# Fitting a minibinder against a ubiquitin-like domain

The target is a ubiquitin-like domain-containing protein from Rhizophagus irregularis: MYLISVPNLPPVFSVHIEASSLYFLYKANVTVDTTIELLLKCFQAHVKDVFDYKFNCAGQDLQSTDTLKNLGLKEGDYIQAVRIPFKLYVKM

The starting design is an 88-residue minibinder: SLKVIVKVLLPNLERLAKFYADDPEIQRILEEIKGYIEENYKEYSDPVEMLKKLIKIVKDLRKKYSGEARRMINIFIELLESVLEQVQ

A model of the two together, with the target as the first chain:
Amino acid sequence: MYLISVPNLPPVFSVHIEASSLYFLYKANVTVDTTIELLLKCFQAHVKDVFDYKFNCAGQDLQSTDTLKNLGLKEGDYIQAVRIPFKLYVKM
Amino acid sequence: SLKVIVKVLLPNLERLAKFYADDPEIQRILEEIKGYIEENYKEYSDPVEMLKKLIKIVKDLRKKYSGEARRMINIFIELLESVLEQVQ
Repeated sequence: MYLISVPNLPPVFSVHIEASSLYFLYKANVTVDTTIELLLKCFQAHVKDVFDYKFNCAGQDLQSTDTLKNLGLKEGDYIQAVRIPFKLYVKM
Repeated sequence: SLKVIVKVLLPNLERLAKFYADDPEIQRILEEIKGYIEENYKEYSDPVEMLKKLIKIVKDLRKKYSGEARRMINIFIELLESVLEQVQ
């Protein structure tokens, strides 16, 4: 009997999401294929905030289509969650 | 304008109500805040004075709560303060 090989899946690892506007540090379990879009959706659903957020790393805003692989993010790395300023006129 | 502020505050209160759909205590708090908005709107024509009064009322309400309820109230206060800053 021959064992069937299971396809390799990217390993799960942890990154930190620091939200200074909330005074909290979050830990997210991710893979290298995780997109910023997905991570942001999960973050915003978790924090239950009426303000929208963007992600930043080392002073650079992260794009929704970026993956953790493309960004070179690894276990224990930090992502900054920056609250997007509320704009009264734009929201109307 | 006051109409614009109410159009922003009430939709965001509804957004919070959706986040906490399963929490009766928070639903009661959100209904209470809605009442304050509707009452305060009638009392003040100046949106700056309306917002200042509303912030004070909601900060006083915050004192009654802890935990997730207090965190939710803090978020709404931060929204009120952001709107106030933009209309001054």

The site is mostly loop. One target stretch carries K48, D49, V50 and F51, another carries F86 and L88, and a strand contributes the positively charged R83. The binder meets them with helices 1 and 4. Every structure and binding effect here is computed, and none is measured. Each mutant is built on the running best, initially the starting design, and compared with it.

## Helices against loops

On helix 1, the binder's Y20 rests against target K48. On helix 4, V83 touches target F86, and Q86 hydrogen-bonds to the target backbone at F86 and L88. Do Y20K, V83A and Q86L make a tighter or a looser binder? Far looser, the prediction says, with no reliable placement on the target. Leucine's side chain cannot make those hydrogen bonds, which may be part of the cost.

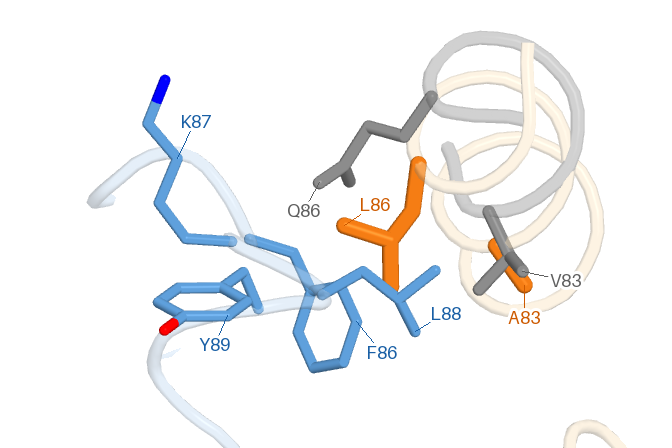
Q86L and V83A are overlaid on the earlier pose near target F86 and L88, with old side chains gray, new ones orange and target residues blue. The close-ups each come from a single predicted structure, whose polar contacts are dashed; the text goes by what most predictions agree on, which may be fewer bonds.

Binder V8 sits against target F86 and L88, and binder F19 against target K48 and D49. Is the mutant with V8Y and F19Y a poorer binder? Yes, it is predicted to be much poorer, and its position is uncertain. Tyrosine may be too large for the valine's space.

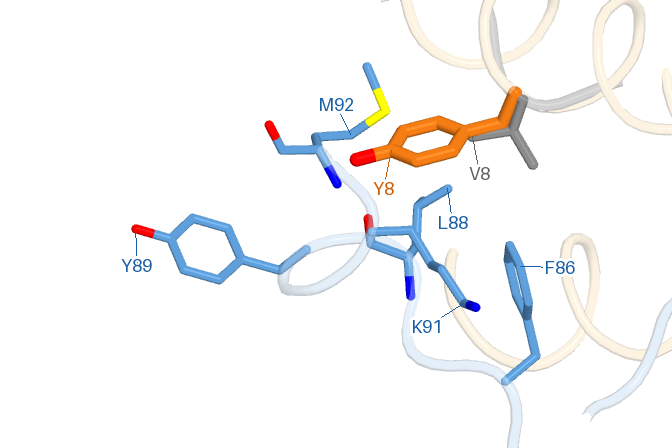
V8Y is overlaid on the earlier pose beside target F86 and L88.

Next come L16Y, S82F and Q86V, at residues touching the target's V50, F51 and F86 loop, respectively. Are they likely to harm binding? Yes, severe harm is expected, and no trustworthy complex emerges. Added bulk and lost hydrogen bonding are both plausible causes.

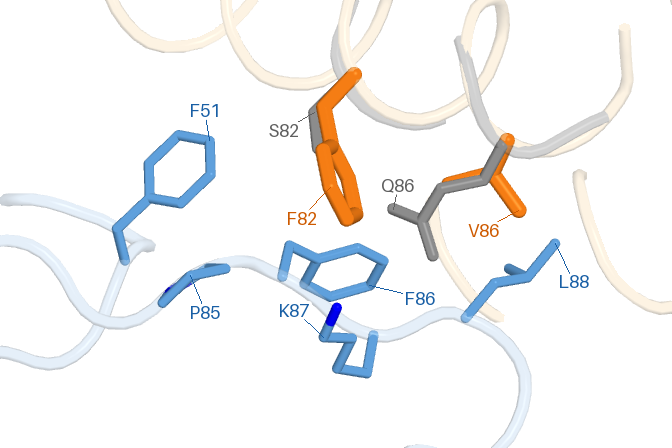
Q86V and S82F are overlaid on the earlier pose near target F51, F86 and L88.

Along helix 1, V4 touches target L88 and M92, N12 touches target V50, and Y20 meets target K48. Do V4F, N12W and Y20Q damage binding? They do: predicted binding suffers badly. Without a dependable pose, crowding by the new rings is only a guess.

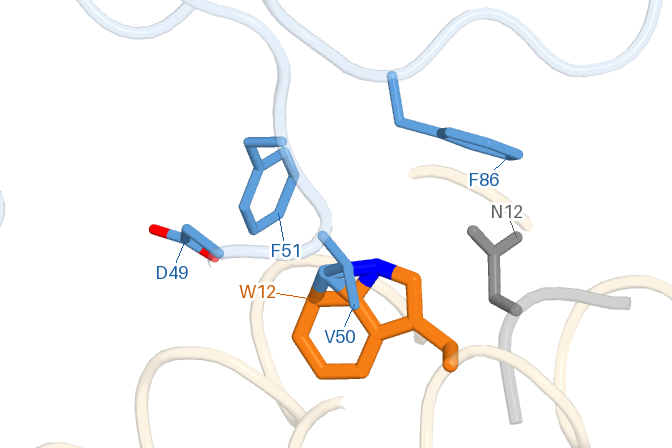
N12W is shown with target V50, F51 and F86.

N12Q lengthens the amide side chain beside target V50, while K53E reverses a charge on helix 3, which has no steady target contact there. Is the effect enhancing, neutral or detrimental? Enhancing, as computed, and both changes enter the running best. Q12 now packs against target F86, and E53 stays out of contact. Binder V83 gains target L88, while Q86 loses target K87. Glutamine's extra reach may help, though the two changes are not tested apart.

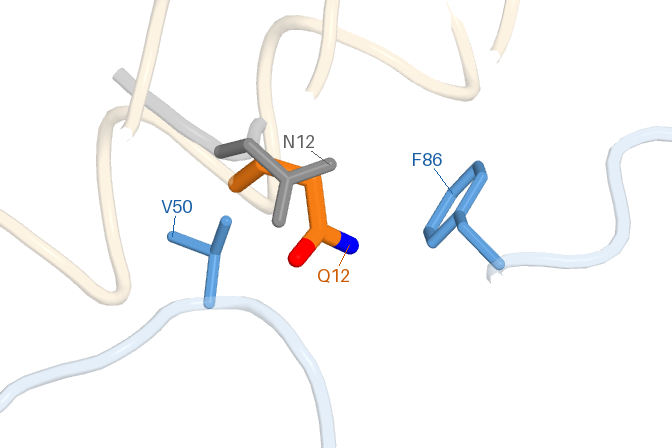
N12Q is shown with target V50 and F86.

Binder K18 has no lasting partner, Y20 touches target K48, and S82 touches target F51. Are K18E, Y20W and S82H likely to make the binder stickier? No, it is expected to be far less sticky, with no clear docking position. Histidine may be too big for the serine's place.

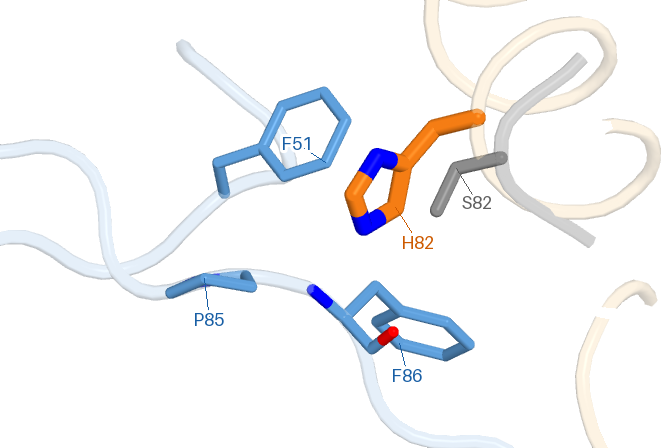
S82H is shown with target F51, P85 and F86.

## Helix 4 and its neighbours on helix 1

Binder L79 lies against target V50, F51 and F86, with L16 also on V50 and Y20 on target K48. Do L16F, Y20K and L79V tighten or loosen binding? They loosen it greatly in the prediction, leaving the pose unresolved. Valine may be too short to span that hydrophobic patch.

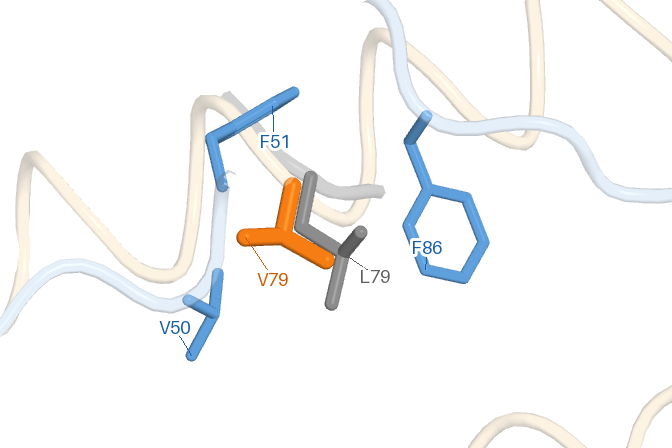
L79V is overlaid on the earlier pose among target V50, F51 and F86.

Binder R71 hydrogen-bonds to the backbone of target V47, E78 touches target F51 and forms a salt bridge with target R83, and K7 has no steady contact. Do K7E, R71Y and E78D give a poorer binder? No, a far better one is predicted, and all three changes carry forward.

Y71 keeps the backbone bond and adds packing against target L22 and F24. D78 keeps the salt bridge and packs against R83, while E7 only grazes target M92. Tyrosine offers both a hydrogen-bonding group and a ring for hydrophobic neighbours, an appealing explanation, but the gain belongs to the set.

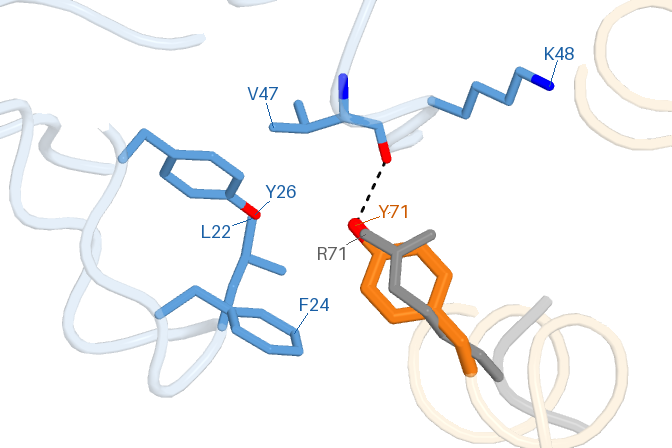
R71Y is shown with target L22, F24 and V47.

F19A, Y71K and L79F alter the binder's ring on target K48 and D49, the new tyrosine, and the leucine on the hydrophobic patch. Is harm likely? Yes, the computed loss is large. A19 no longer reaches D49, and K71 merely brushes target Y26 and V47. F79 keeps the leucine's partners, but binder Q12 loses target F86. Lost aromatic packing at 19 and 71 probably contributes.

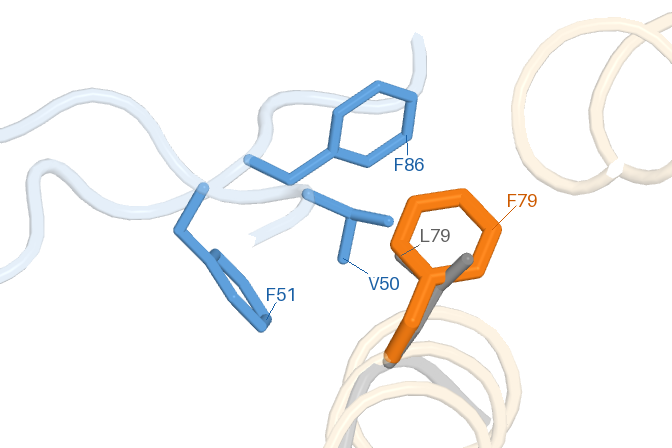
L79F is shown with target V50, F51 and F86.

Y71M and L79Y revisit those helix 4 positions, joined by Y20W beside target K48. Does binding suffer? It does, heavily, in the model. W20 and Y79 keep the old partners, but M71 holds only target F24, without the backbone bond. Binder V8 and Q12 both lose target F86, though a few contacts appear elsewhere. A ring at 79 may nudge helix 1 away.

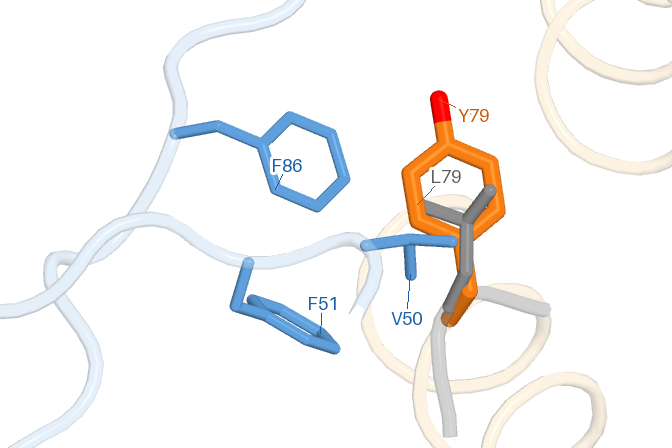
L79Y is shown with target V50, F51 and F86.

Binder V8 touches target F86 and L88, Y71 covers target L22 and F24, and D78 pairs with target R83. Are V8L, Y71E and D78I enhancing, neutral or detrimental? Strongly detrimental to predicted affinity, with no credible pose. Isoleucine cannot form a salt bridge and glutamate poorly suits hydrophobic partners, so either could matter.

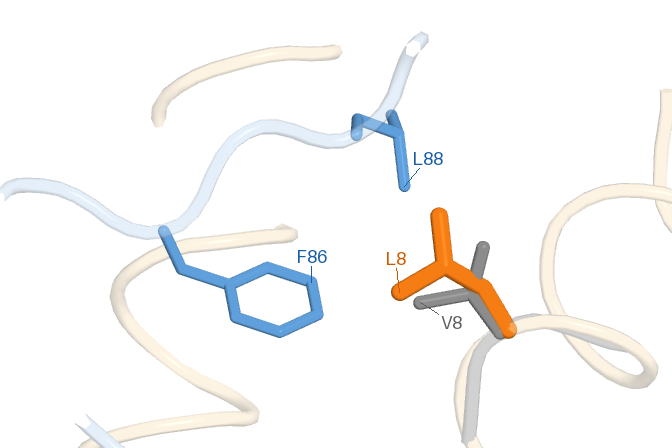
V8L is overlaid on the earlier pose beside target F86 and L88.

V8F enlarges that same valine, and I75P replaces a helix 4 residue lying on target D49 and V50. Is this mutant stickier? No, it is modelled as much less sticky. F8 retains the valine's partners, but P75 only skims the target, and binder Q12, R15 and F19 each lose some packing. Proline lacks the backbone NH that a helix relies on and may distort this one.

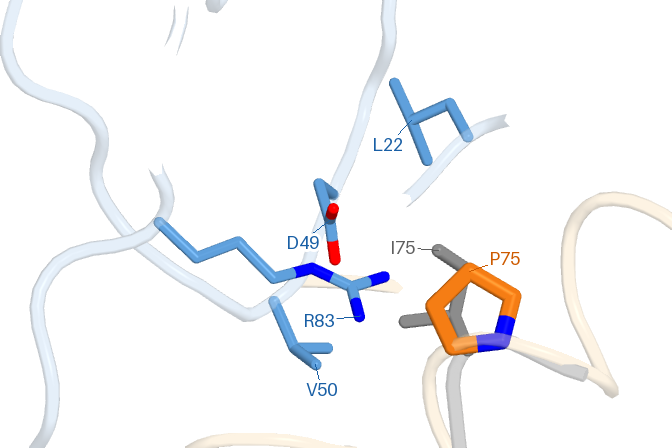
I75P is shown with target D49, V50 and R83.

## Around the target's V50 and F86 loops

Binder L16 and F19 cover the target loop from K48 to V50, while D78 pairs with target R83. Do L16M, F19E and D78H bind tighter or looser? The predicted grip is far looser, and the placement is unclear. Glutamate might repel target D49, and mostly neutral histidine is a weak substitute in a salt bridge.

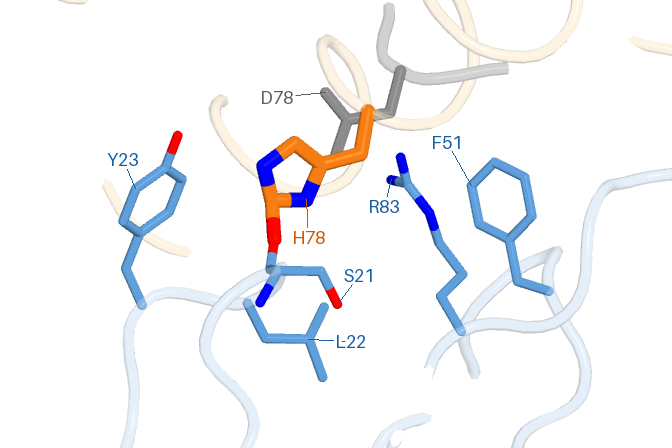
D78H is shown with target F51 and R83.

V8T puts a hydroxyl where valine meets target F86 and L88, and F19I removes the ring on target K48 and D49. Is this a poorer binder? Yes, it is predicted to be poorer, though not drastically. T8 keeps its partners, but I19 loses D49 and binder Y71 loses target F24. Added polarity at 8 and shorter reach at 19 could both count.

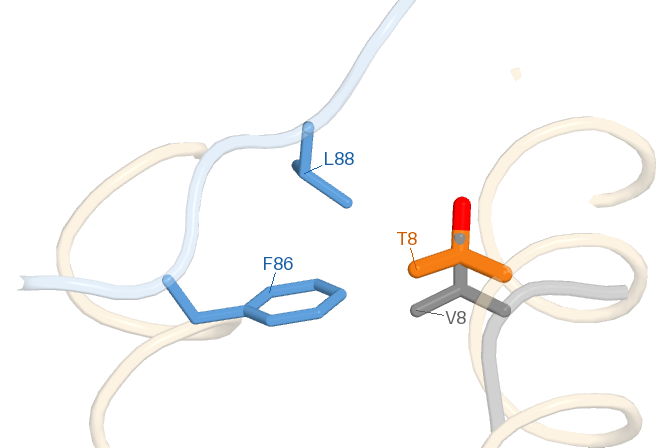
V8T is shown with target F86 and L88.

F19M replaces the same ring, alongside S82T next to target F51 and Q86V at the target's F86 loop. Are these likely to be harmful? Yes, very harmful by prediction. M19 loses target D49, and T82 still touches F51. V86 packs against target L88 but makes no hydrogen bonds to the loop, suggesting that packing alone is not enough there.

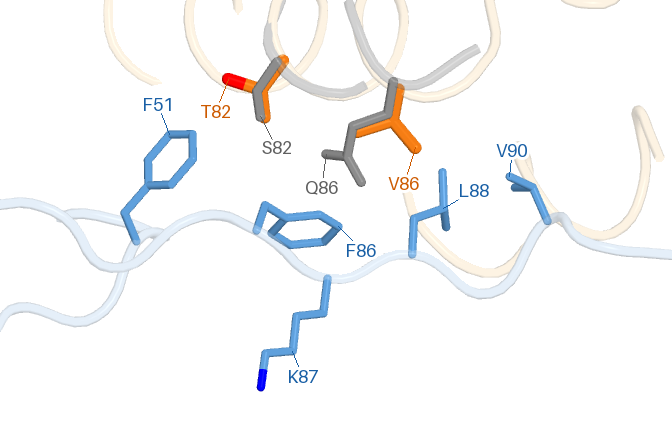
Q86V and S82T are shown with target F51, F86 and L88.

Binder L16, S82 and Q86 face the target's V50, F51 and F86 loop. Do L16K, S82M and Q86L damage binding? They do: computed binding falls sharply, and no convincing arrangement appears. A charge beside hydrophobic V50 may compound the loss of glutamine's hydrogen bonds.

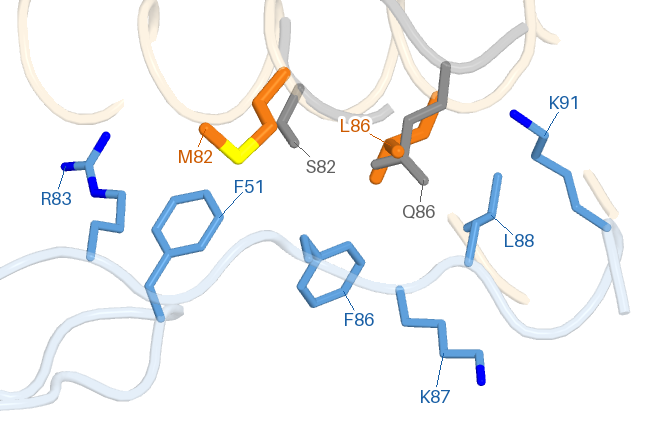
Q86L and S82M are shown with target F51, F86 and L88.

Binder Q12 packs against target F86, L16 against target V50, and Q86 bonds to the target backbone. Do Q12H, L16A and Q86I enhance affinity, leave it alone or reduce it? They reduce predicted affinity steeply, leaving no pose solid enough to read. Alanine may leave V50 underpacked, and isoleucine offers no side-chain hydrogen bonds.

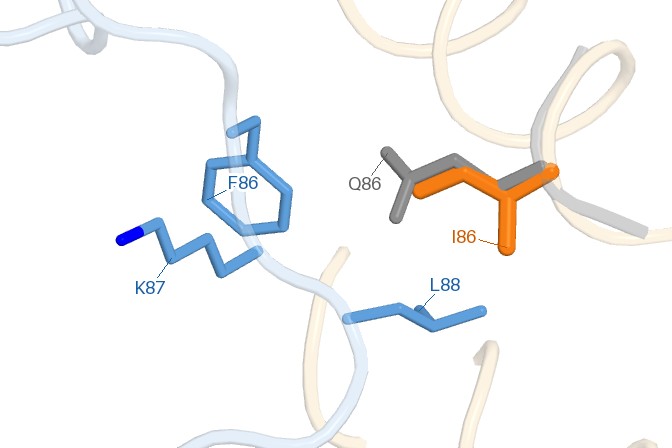
Q86I is overlaid on the earlier pose near target F86, K87 and L88.

L16M changes the leucine on target V50, this time with P11K on helix 1 and N40H on helix 2, where neither old residue has a steady target contact. Is the binder likely to be stickier? Yes, it is predicted to be stickier, and this mutant becomes the running best.

M16 still touches V50, and K11 and H40 stay out of contact. Binder I75 gains target L22, but Y71 loses target F24, and R15 loses its packing on V50 and its salt bridge with target D52. These contacts do not explain the gain. Removing a proline may steady helix 1, or flexible methionine may fit better.

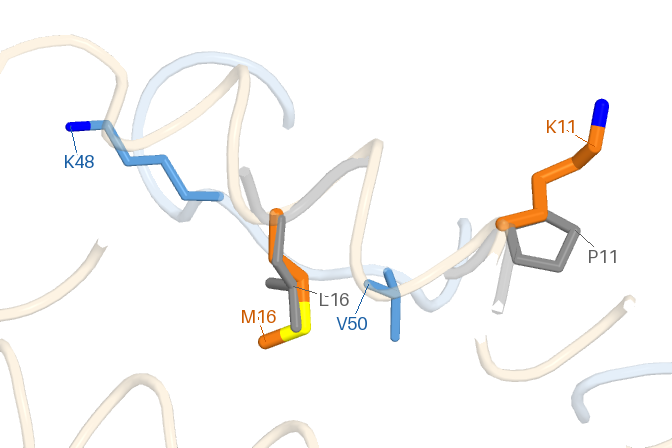
L16M and P11K are shown with target K48 and V50.

M16F puts a ring against target V50, E53K restores a lysine away from the interface, and D78E lengthens the acid on target F51 and R83. Tighter or looser? Looser, according to the prediction. F16 keeps V50, E78 keeps F51 and the salt bridge but stops packing on R83, and K53 makes no steady contact. Binder L79 trades V50 for F51, and S82 loses F51, hinting that the larger side chains shift the fit.

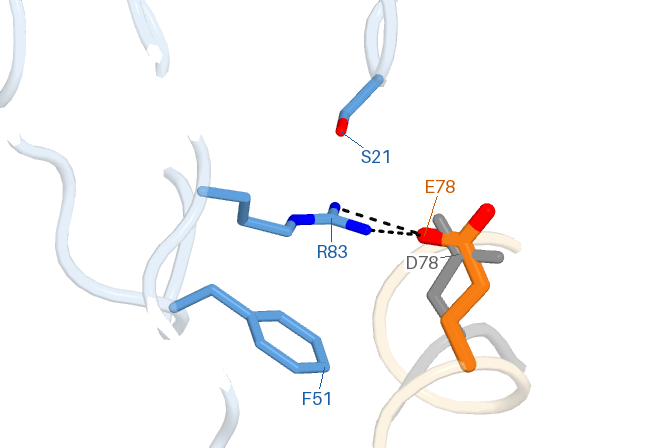
D78E is shown with target S21, F51 and R83.

## The whole interface

The best design carries K7E, P11K, N12Q, L16M, N40H, K53E, R71Y and E78D. Its modelled interface is confident, and it is predicted to bind far better than the start.

Its sequence is: SLKVIVEVLLKQLERMAKFYADDPEIQRILEEIKGYIEEHYKEYSDPVEMLKELIKIVKDLRKKYSGEARYMINIFIDLLESVLEQVQ

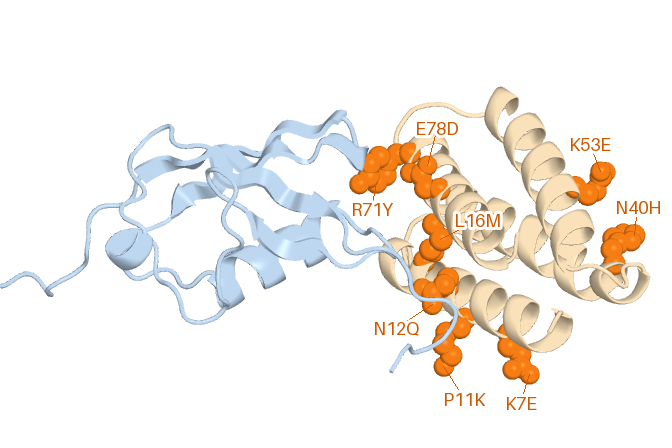
The final complex has the target in pale blue and the binder in pale orange, with side chains that differ from the start as orange spheres.

Every mutant combines changes, so lessons about single positions are inferences. The predictions favor moderately sized hydrophobic residues at binder positions 8, 16, 75, 79 and 83, covering target L22, V50, F86 and L88, with glutamine at 12 also reaching F86. They favor the binder's F19 and Y20 rings along target K48 and D49, and a small serine at 82 beside target F51.

For polar anchors, they favor tyrosine at 71 bonding to the target's V47 backbone, aspartate at 78 pairing with target R83, and glutamine at 86 holding the backbone of the target's F86 loop. They argue against rings at 8, 16 or 79, extra bulk at 82, proline within the contacting helices, and trading those anchors for purely hydrophobic side chains.